A water-soluble binder facing a patch of greasy side chains, exposed backbone and charged arginines has a chemical problem: it must cover the grease without burying polar groups unpartnered. Here the patch belongs to an MPN domain-containing protein from Sphingomonas, and the binder is a nanobody.

Target: MVAVAYLDPNRRLLGMRHVAGGRDQVAVSIRRIAADALTFDAVGVVMAHNHPSGDATPSARDLAFTRALAAGLRTLEVVLLDHLVIAGERVTSLRAMGVV

Starting nanobody: EVQLVESGGGVVQPGGSLRLSCAASGFTFSKNVMYWYRQAAGIERELIASIIPFGLALYVDSVKGRFTISRDNSENTMYLQMNSLRAEDTGLYYCASNEPEGGVMLAGKIDYWGQGTLVTVSS

This is the structural model for those sequences.
């Protein structure tokens, strides 16, 4: 599952895209996220997805996608505030890891 | 029928703590954004915290660092832990939710409201 939250300047939720079912990050493209951000008039984005395996360690694909997303959104004056990897009760913040 | 039932309100001194609960039924709790709103006397309800599926929590500045929203999808229950309470936190606290359509949800379009639980912070 993947969820992308779109936020206003006061970090209030403007809207959310939630994609059920599961692959890595391919179900939600950077193009879709950018289009949503413009549609919601968002200035900030938080992304979350789960690893059904129970391992909250980000994959190499997670890292690469996060870096590309942050860079792409920045050109639109939108900040990727965090990307969270969730496995059961465990949560890994890619911002805390310095990736965002 | 969707029902949201708040509990845990009461009277507390400034600096104290309370934990509110919202028991939900009649919808797919694990897929919905859950909200806490509060309403002081004579003003409109204000959003104070949101929690999306997966447990990502968002707060307005006035409660950030003092309040913690959480959810237990196995129990269909949302919580609000309120610490360092101030007189300005006095009011009716409502849980609320909306349902996504086609995987997309617009914030501020609330479909379901609870009846509210009263929190009074006074000396």
């Amino acid at each position: 599952m993947v969820a992308v939250a779109y936020l206003d300047p006061n970090r209030r939720l403007l809207g959310m895209r939630h994609v059920a079912g599961g692959r890595d990050q391919v179900a939600v493209s950077i193009r879709r996220i950018a289009a949503d951000a413009l549609t919601f008039d968002a200035v900030g984005v938080v992304m979350a997805h789960n690893h059904p395996s129970g391992d909250a360690t980000p994959s190499a694909r997670d890292l690469a996608f996060t870096r590309a997303l942050a860079a792409g959104l920045r050109t639109l004056e939108v900040v990727l505030l965090d990307h969270l990897v969730i496995a059961g009760e465990r949560v890994t913040s890619l911002r805390a890891m310095g990736v965002v | 029928e969707v029902q949201l039932v708040e509990s845990g309100g009461g009277v507390v001194q400034p600096g104290g703590s309370l934990r509110l609960s919202c028991a939900a039924s009649g919808f797919t709790f694990s897929k919905n954004v859950m909200y806490w709103y509060r309403q002081a006397a004579g003003i409109e309800r204000e959003l104070i915290a949101s929690i999306i599926p997966f447990g990502l929590a968002l707060y307005v500045d006035s409660v950030k660092g003092r309040f913690t929203i959480s959810r237990d999808n196995s129990e269909n229950t949302m919580y609000l832990q309120m610490n360092s309470l101030r007189a300005e936190d006095t009011g009716l606290y409502y849980c609320a939710s909306n349902e996504p359509e086609g995987g997309v949800m617009l914030a501020g379009k609330i479909d379901y409201w609870g009846q509210g639980t009263l929190v009074t912070v006074s000396s």

All structures and binding changes come from computer prediction, with nothing measured at the bench. Each mutant is built on the incumbent, the best design so far, and compared with it. Swaps are always in the nanobody, numbered sequentially rather than by an antibody scheme.

What comes of I to W at position 52 with A to L at position 107? In CDR2, I52 touches target M16. In CDR3, A107 lies against target L13 and L14, with a backbone hydrogen bond to L14.

Result: The mutant ranks worse. The model cannot place it reliably; either larger side chain may crowd the interface.

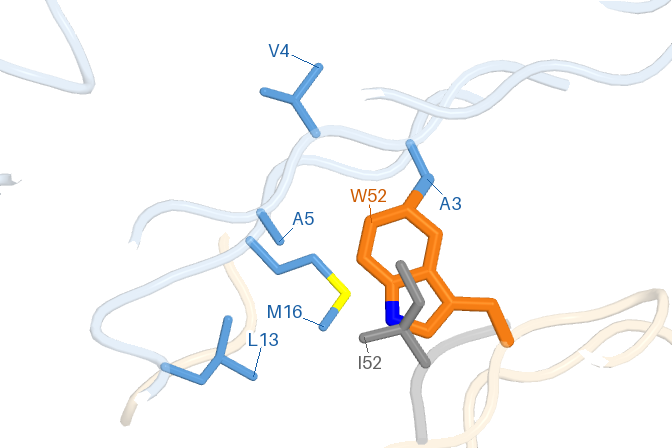
I to W at position 52 near target L13 and M16, with the old side chain gray, the new orange and target residues blue. Each close-up shows one of several predicted models, with close polar atoms joined by dashes; only those that persist from model to model count as bonds in the text.

What about M to P at position 105? This CDR3 methionine touches target L13 and pairs backbone to backbone with target M16.

Result: Predicted affinity falls, and the pose is uncertain. Proline lacks an amide hydrogen and restricts the chain, so it probably disrupts that pairing.

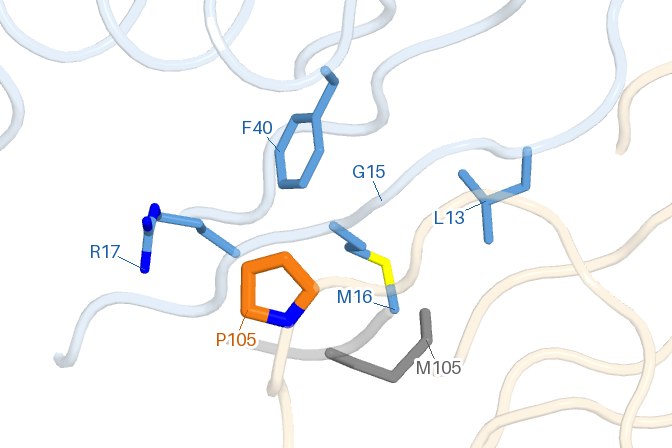
M to P at position 105, beside target L13 and M16.

How do K to D at position 31 and L to S at position 58 fare? K31, in CDR1, grazes target H18, while L58, in CDR2, rests on target L7 and L13.

Result: A large predicted gain makes this the incumbent. D31 settles against target H18, S58 skims target R11, R12 and L13, and binder K64 no longer sits near the like-charged target R11. Less repulsion and a roomier fit may both help, though neither swap is tested alone.

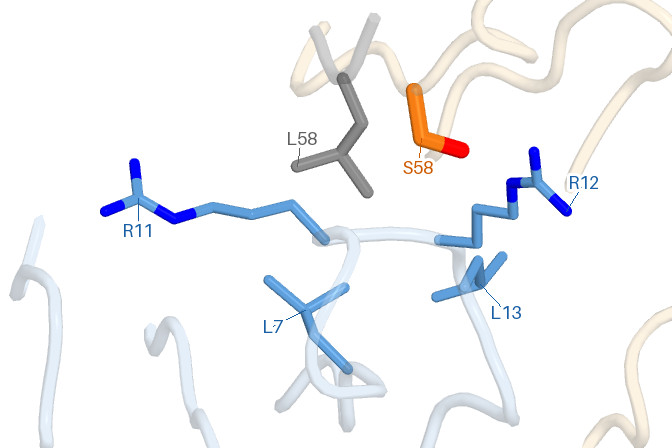
L to S at position 58, with target L7, R11, R12 and L13.

What happens with P to L at position 53 and G to S at position 103? P53 contacts target M1 and M16, and G103 shares a backbone hydrogen bond with target H18.

Result: The pair ranks far worse. L53 adds target A3 and S103 hydrogen-bonds to target R17, but binder D31 leaves target H18 and binder V104 leaves target F40. Losing proline's stiffness could have shifted the fit.

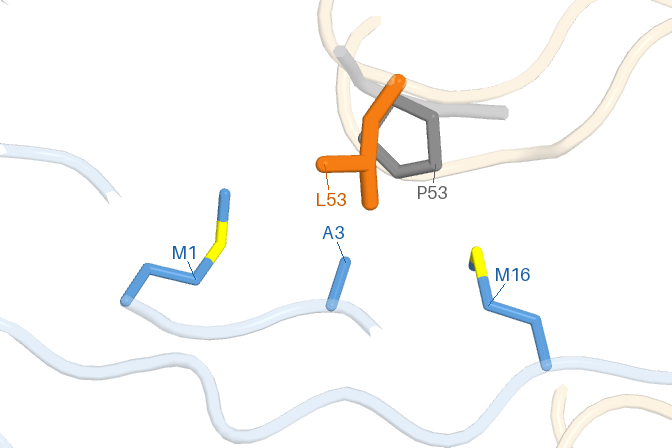
P to L at position 53, near target M1, A3 and M16.

And A to M at position 107? The alanine sits against target L13 and L14, bonded to the latter's backbone.

Result: Predicted affinity falls sharply, with no dependable pose. Where two backbones run this close, there is probably little room beyond a methyl group.

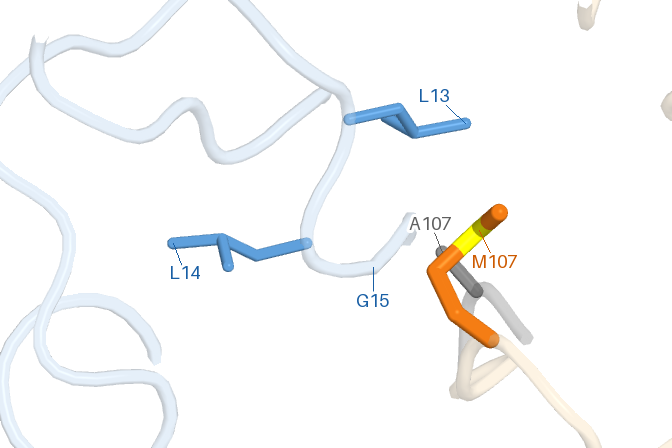
A to M at position 107, beside target L13, L14 and G15.

What of I to L at position 52 with S to D at position 58? I52 touches target L13 and M16; S58 brushes target R11, R12 and L13.

Result: The predicted effect is negative. L52 loses target M16, D58 only grazes the arginines, and binder V60 comes off target R12. Packing seems to be lost without a salt bridge in return.

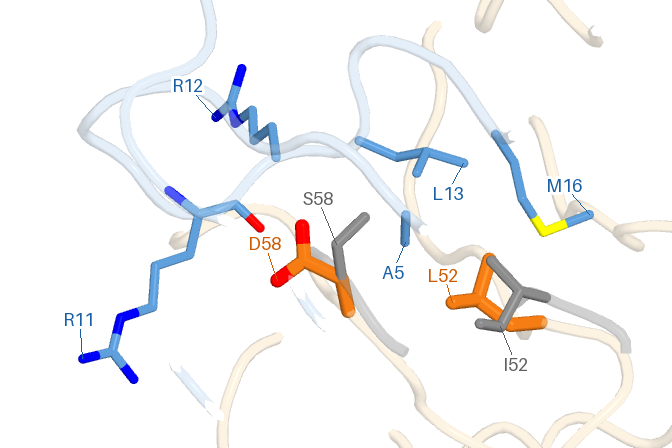
I to L at position 52 and S to D at position 58, with target R11, R12, L13 and M16.

How about G to V at position 103 with M to R at position 105? Their backbones bond to target H18 and M16, respectively.

Result: This mutant is much less likely to bind, by the model, and has no trustworthy pose. Either swap might disturb CDR3's backbone pairing.

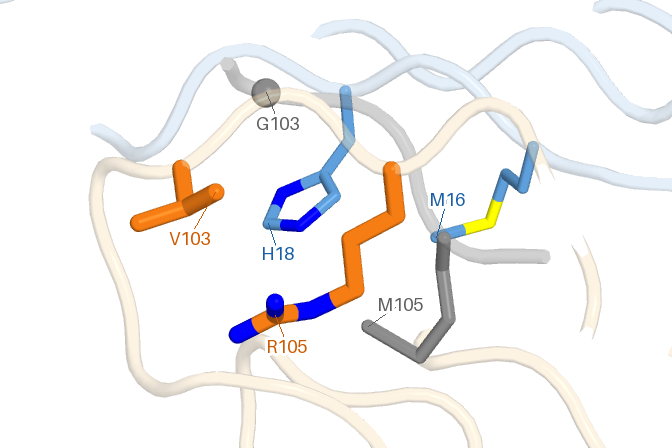
G to V at position 103 and M to R at position 105, near target M16 and H18.

What does P to I at position 53 do? The proline lies against target M1 and M16.

Result: The predicted loss is large. I53 adds target A3 and H18, yet binder V33 loses target L13 and binder V104 loses target F40. As with leucine, extra local contact comes with losses elsewhere, suggesting that proline sets the loop's shape.

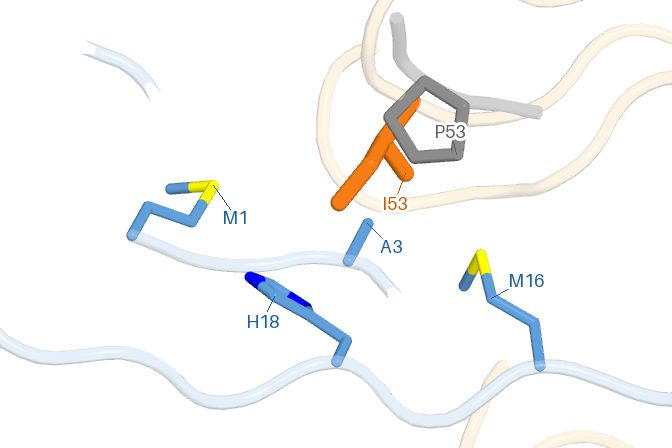
P to I at position 53, among target M1, A3, M16 and H18.

What follows from L to W at position 56? This CDR2 leucine touches target V46.

Result: The ranking is essentially unchanged, so the incumbent stays. W56 also reaches target L7 and R11, and binder I52 picks up target A5. There appears to be room for the ring, but no reward.

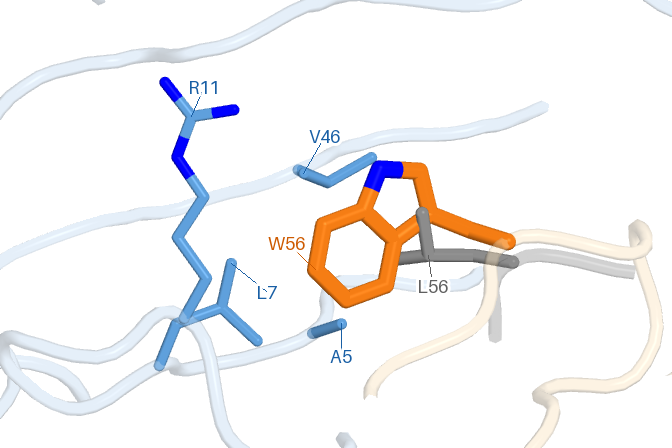
L to W at position 56, with target L7, R11 and V46.

What about F to R at position 54? The CDR2 ring nestles among target M1, A3, A48, H49 and I86.

Result: Predicted affinity falls steeply, and no reliable pose emerges. This largely nonpolar patch probably cannot repay the cost of stripping water from a charge.

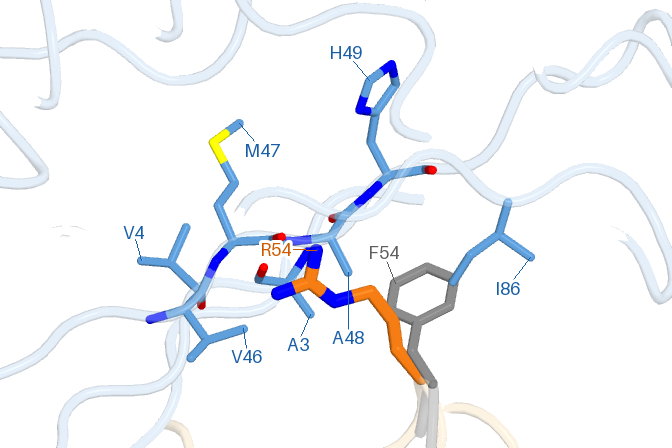
F to R at position 54, laid onto the incumbent's pose near target A3, A48, H49 and I86.

How do S to F at position 50 and A to M at position 107 fare together? S50 just reaches target L13, while A107 contacts target L13 and L14.

Result: They rank far worse, leaving the pose unresolved. M107 gave a large predicted loss alone, so this says little about F50.

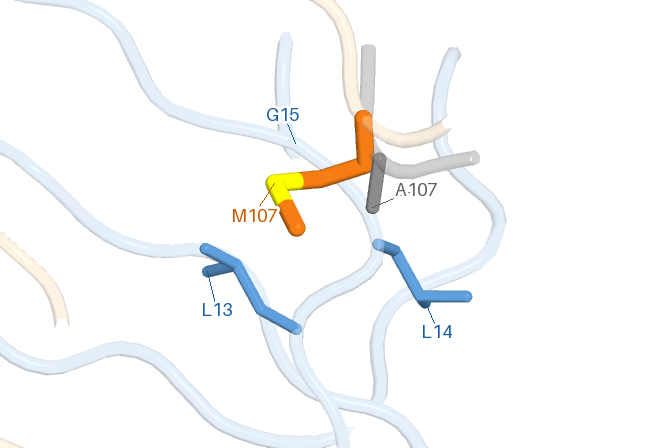
A to M at position 107, near target L13, L14 and G15.

What comes of S to W at position 30 with F to I at position 54? S30 grazes target M1, and F54 covers the patch around target A3, A48 and I86.

Result: The predicted effect is strongly negative, with no convincing placement. Isoleucine may be greasy enough but poorly shaped, although W30 could also be responsible.

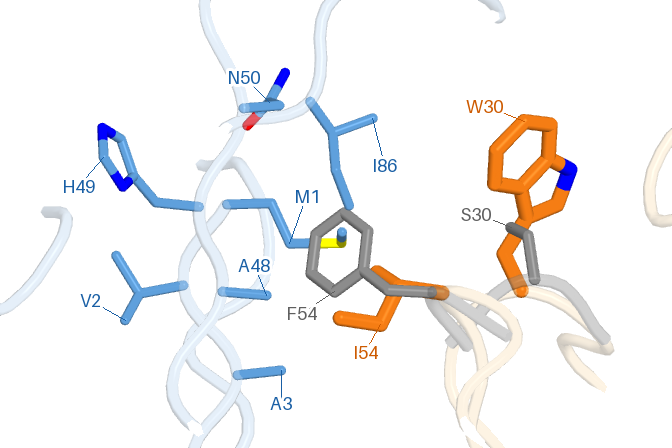
S to W at position 30 and F to I at position 54, with target M1, A3, A48 and I86.

What happens with I to V at position 52 and G to D at position 103? I52 rests on target L13 and M16; G103 offers only its backbone bond to target H18.

Result: Predicted affinity rises sharply, and both swaps are carried forward. V52 keeps the same partners. D103 retains the backbone bond, forms a salt bridge with target R17 and touches target V19. Binder F54 trades target M1 for V46 and L84, and binder L56 gains target L7. The new polar contact, a resettled CDR2 or both could explain it.

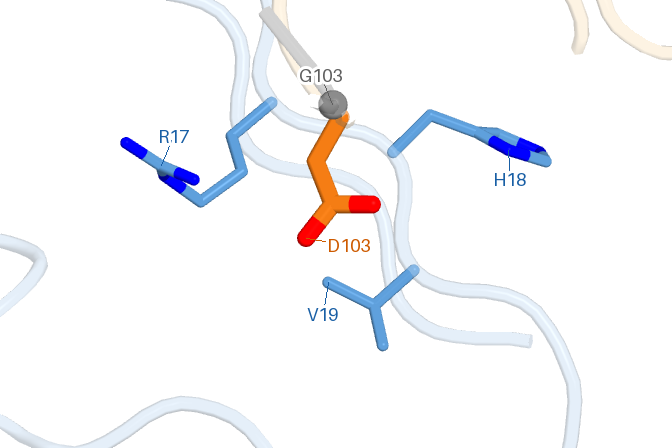
G to D at position 103, beside target R17, H18 and V19.

And V to I at position 33 with L to W at position 56? V33 contacts target L13 and M16, and L56 now touches target L7 and V46.

Result: The mutant ranks about level and is not kept. Both residues hold their partners, while binder V104 slips off target F40. Added bulk again seems merely tolerated.

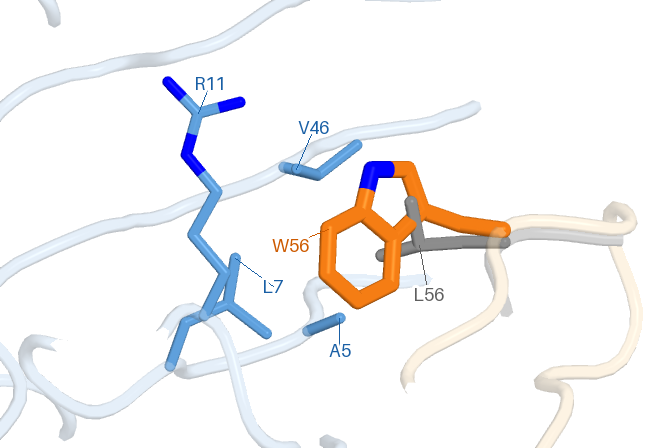
L to W at position 56, near target L7 and V46.

What of V to I at position 52 with P to I at position 53? Both old residues touch target M16, and V52 also meets target L13.

Result: Binding is far less likely, by the model. I53 adds target M1, A3 and H18, but binder F54 moves from target V46 and L84 to M1 and H49, and binder V33 loses target L13. Replacing proline is the likelier cause, given its earlier effect alone.

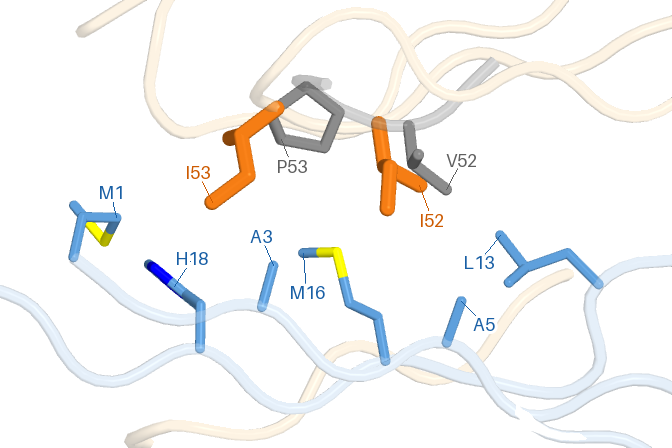
V to I at position 52 and P to I at position 53, with target M1, L13, M16 and H18.

What does M to Y at position 105 do? The methionine now lies against target M16 as well as bonding to its backbone.

Result: It ranks better and becomes the incumbent. Y105 keeps both interactions and adds target H18, while binder V104 gains target R17. The flat ring probably covers more of the strand without disturbing the pairing.

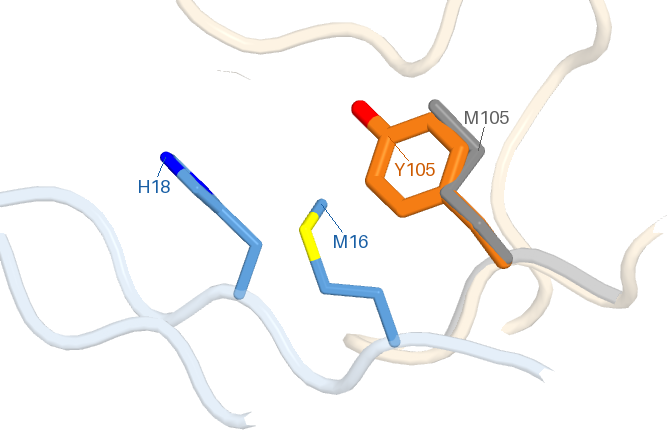
M to Y at position 105, beside target M16 and H18.

How about L to R at position 106? The leucine leans on target F40.

Result: Predicted affinity holds steady, and leucine stays. R106 only skims target L14, G15 and F40, so this position may be exposed enough to leave a charge in water.

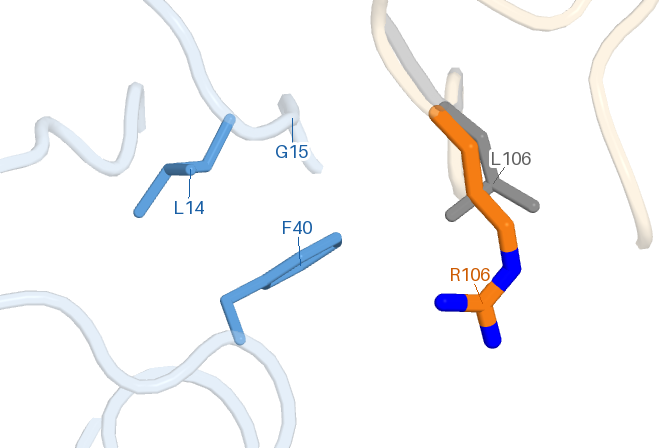
L to R at position 106, near target L14, G15 and F40.

What follows from D to S at position 103? The aspartate has its salt bridge to target R17, backbone bond to target H18 and contact with target V19.

Result: There is no clear predicted change, and the incumbent stands. S103 keeps the backbone bond and hydrogen-bonds to target R17, suggesting that a full negative charge is unnecessary.

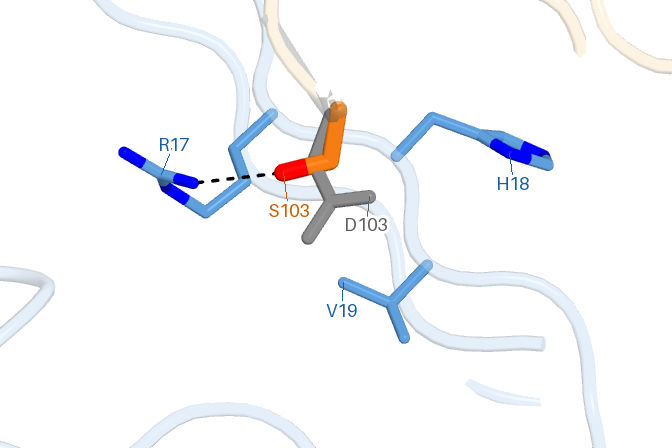
D to S at position 103, with target R17, H18 and V19.

The best design overall ranks far better than the start and has a confidently modelled interface. It carries K to D at position 31, I to V at position 52, L to S at position 58, G to D at position 103 and M to Y at position 105.

Its sequence: EVQLVESGGGVVQPGGSLRLSCAASGFTFSDNVMYWYRQAAGIERELIASIVPFGLASYVDSVKGRFTISRDNSENTMYLQMNSLRAEDTGLYYCASNEPEGDVYLAGKIDYWGQGTLVTVSS

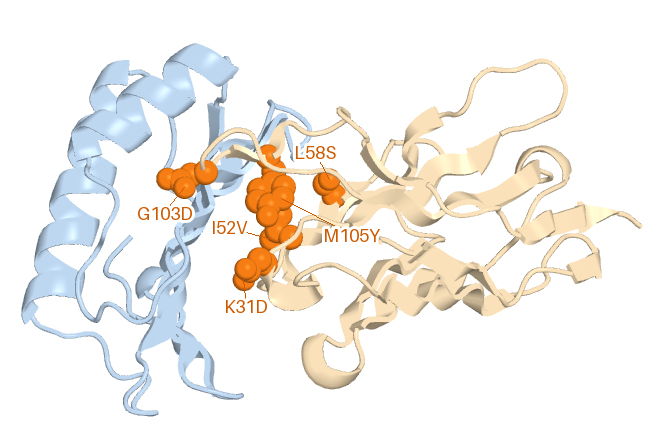
The whole final complex, with the target pale blue, the binder pale orange and side chains that differ from the start as orange spheres.

The predictions favor a binder whose CDR3 runs along the target's strand, with positions 103, 105 and 107 bonding to the backbone of target H18, M16 and L14. That suits a small polar residue at 103 facing target R17, tyrosine at 105 and alanine at 107. In CDR2, they favor proline at 53 and phenylalanine at 54, the ring covering target A3, V46, A48 and L84.

Binder D31, V52 and S58 also belong to the favored design, though each arrived with a partner swap. Positions 56 and 106 are more forgiving, accepting tryptophan and arginine respectively. The things to avoid, by the model, are bulk at 107, proline at 105, a positive charge at 54 and larger aliphatic residues at 53, even when they add contacts.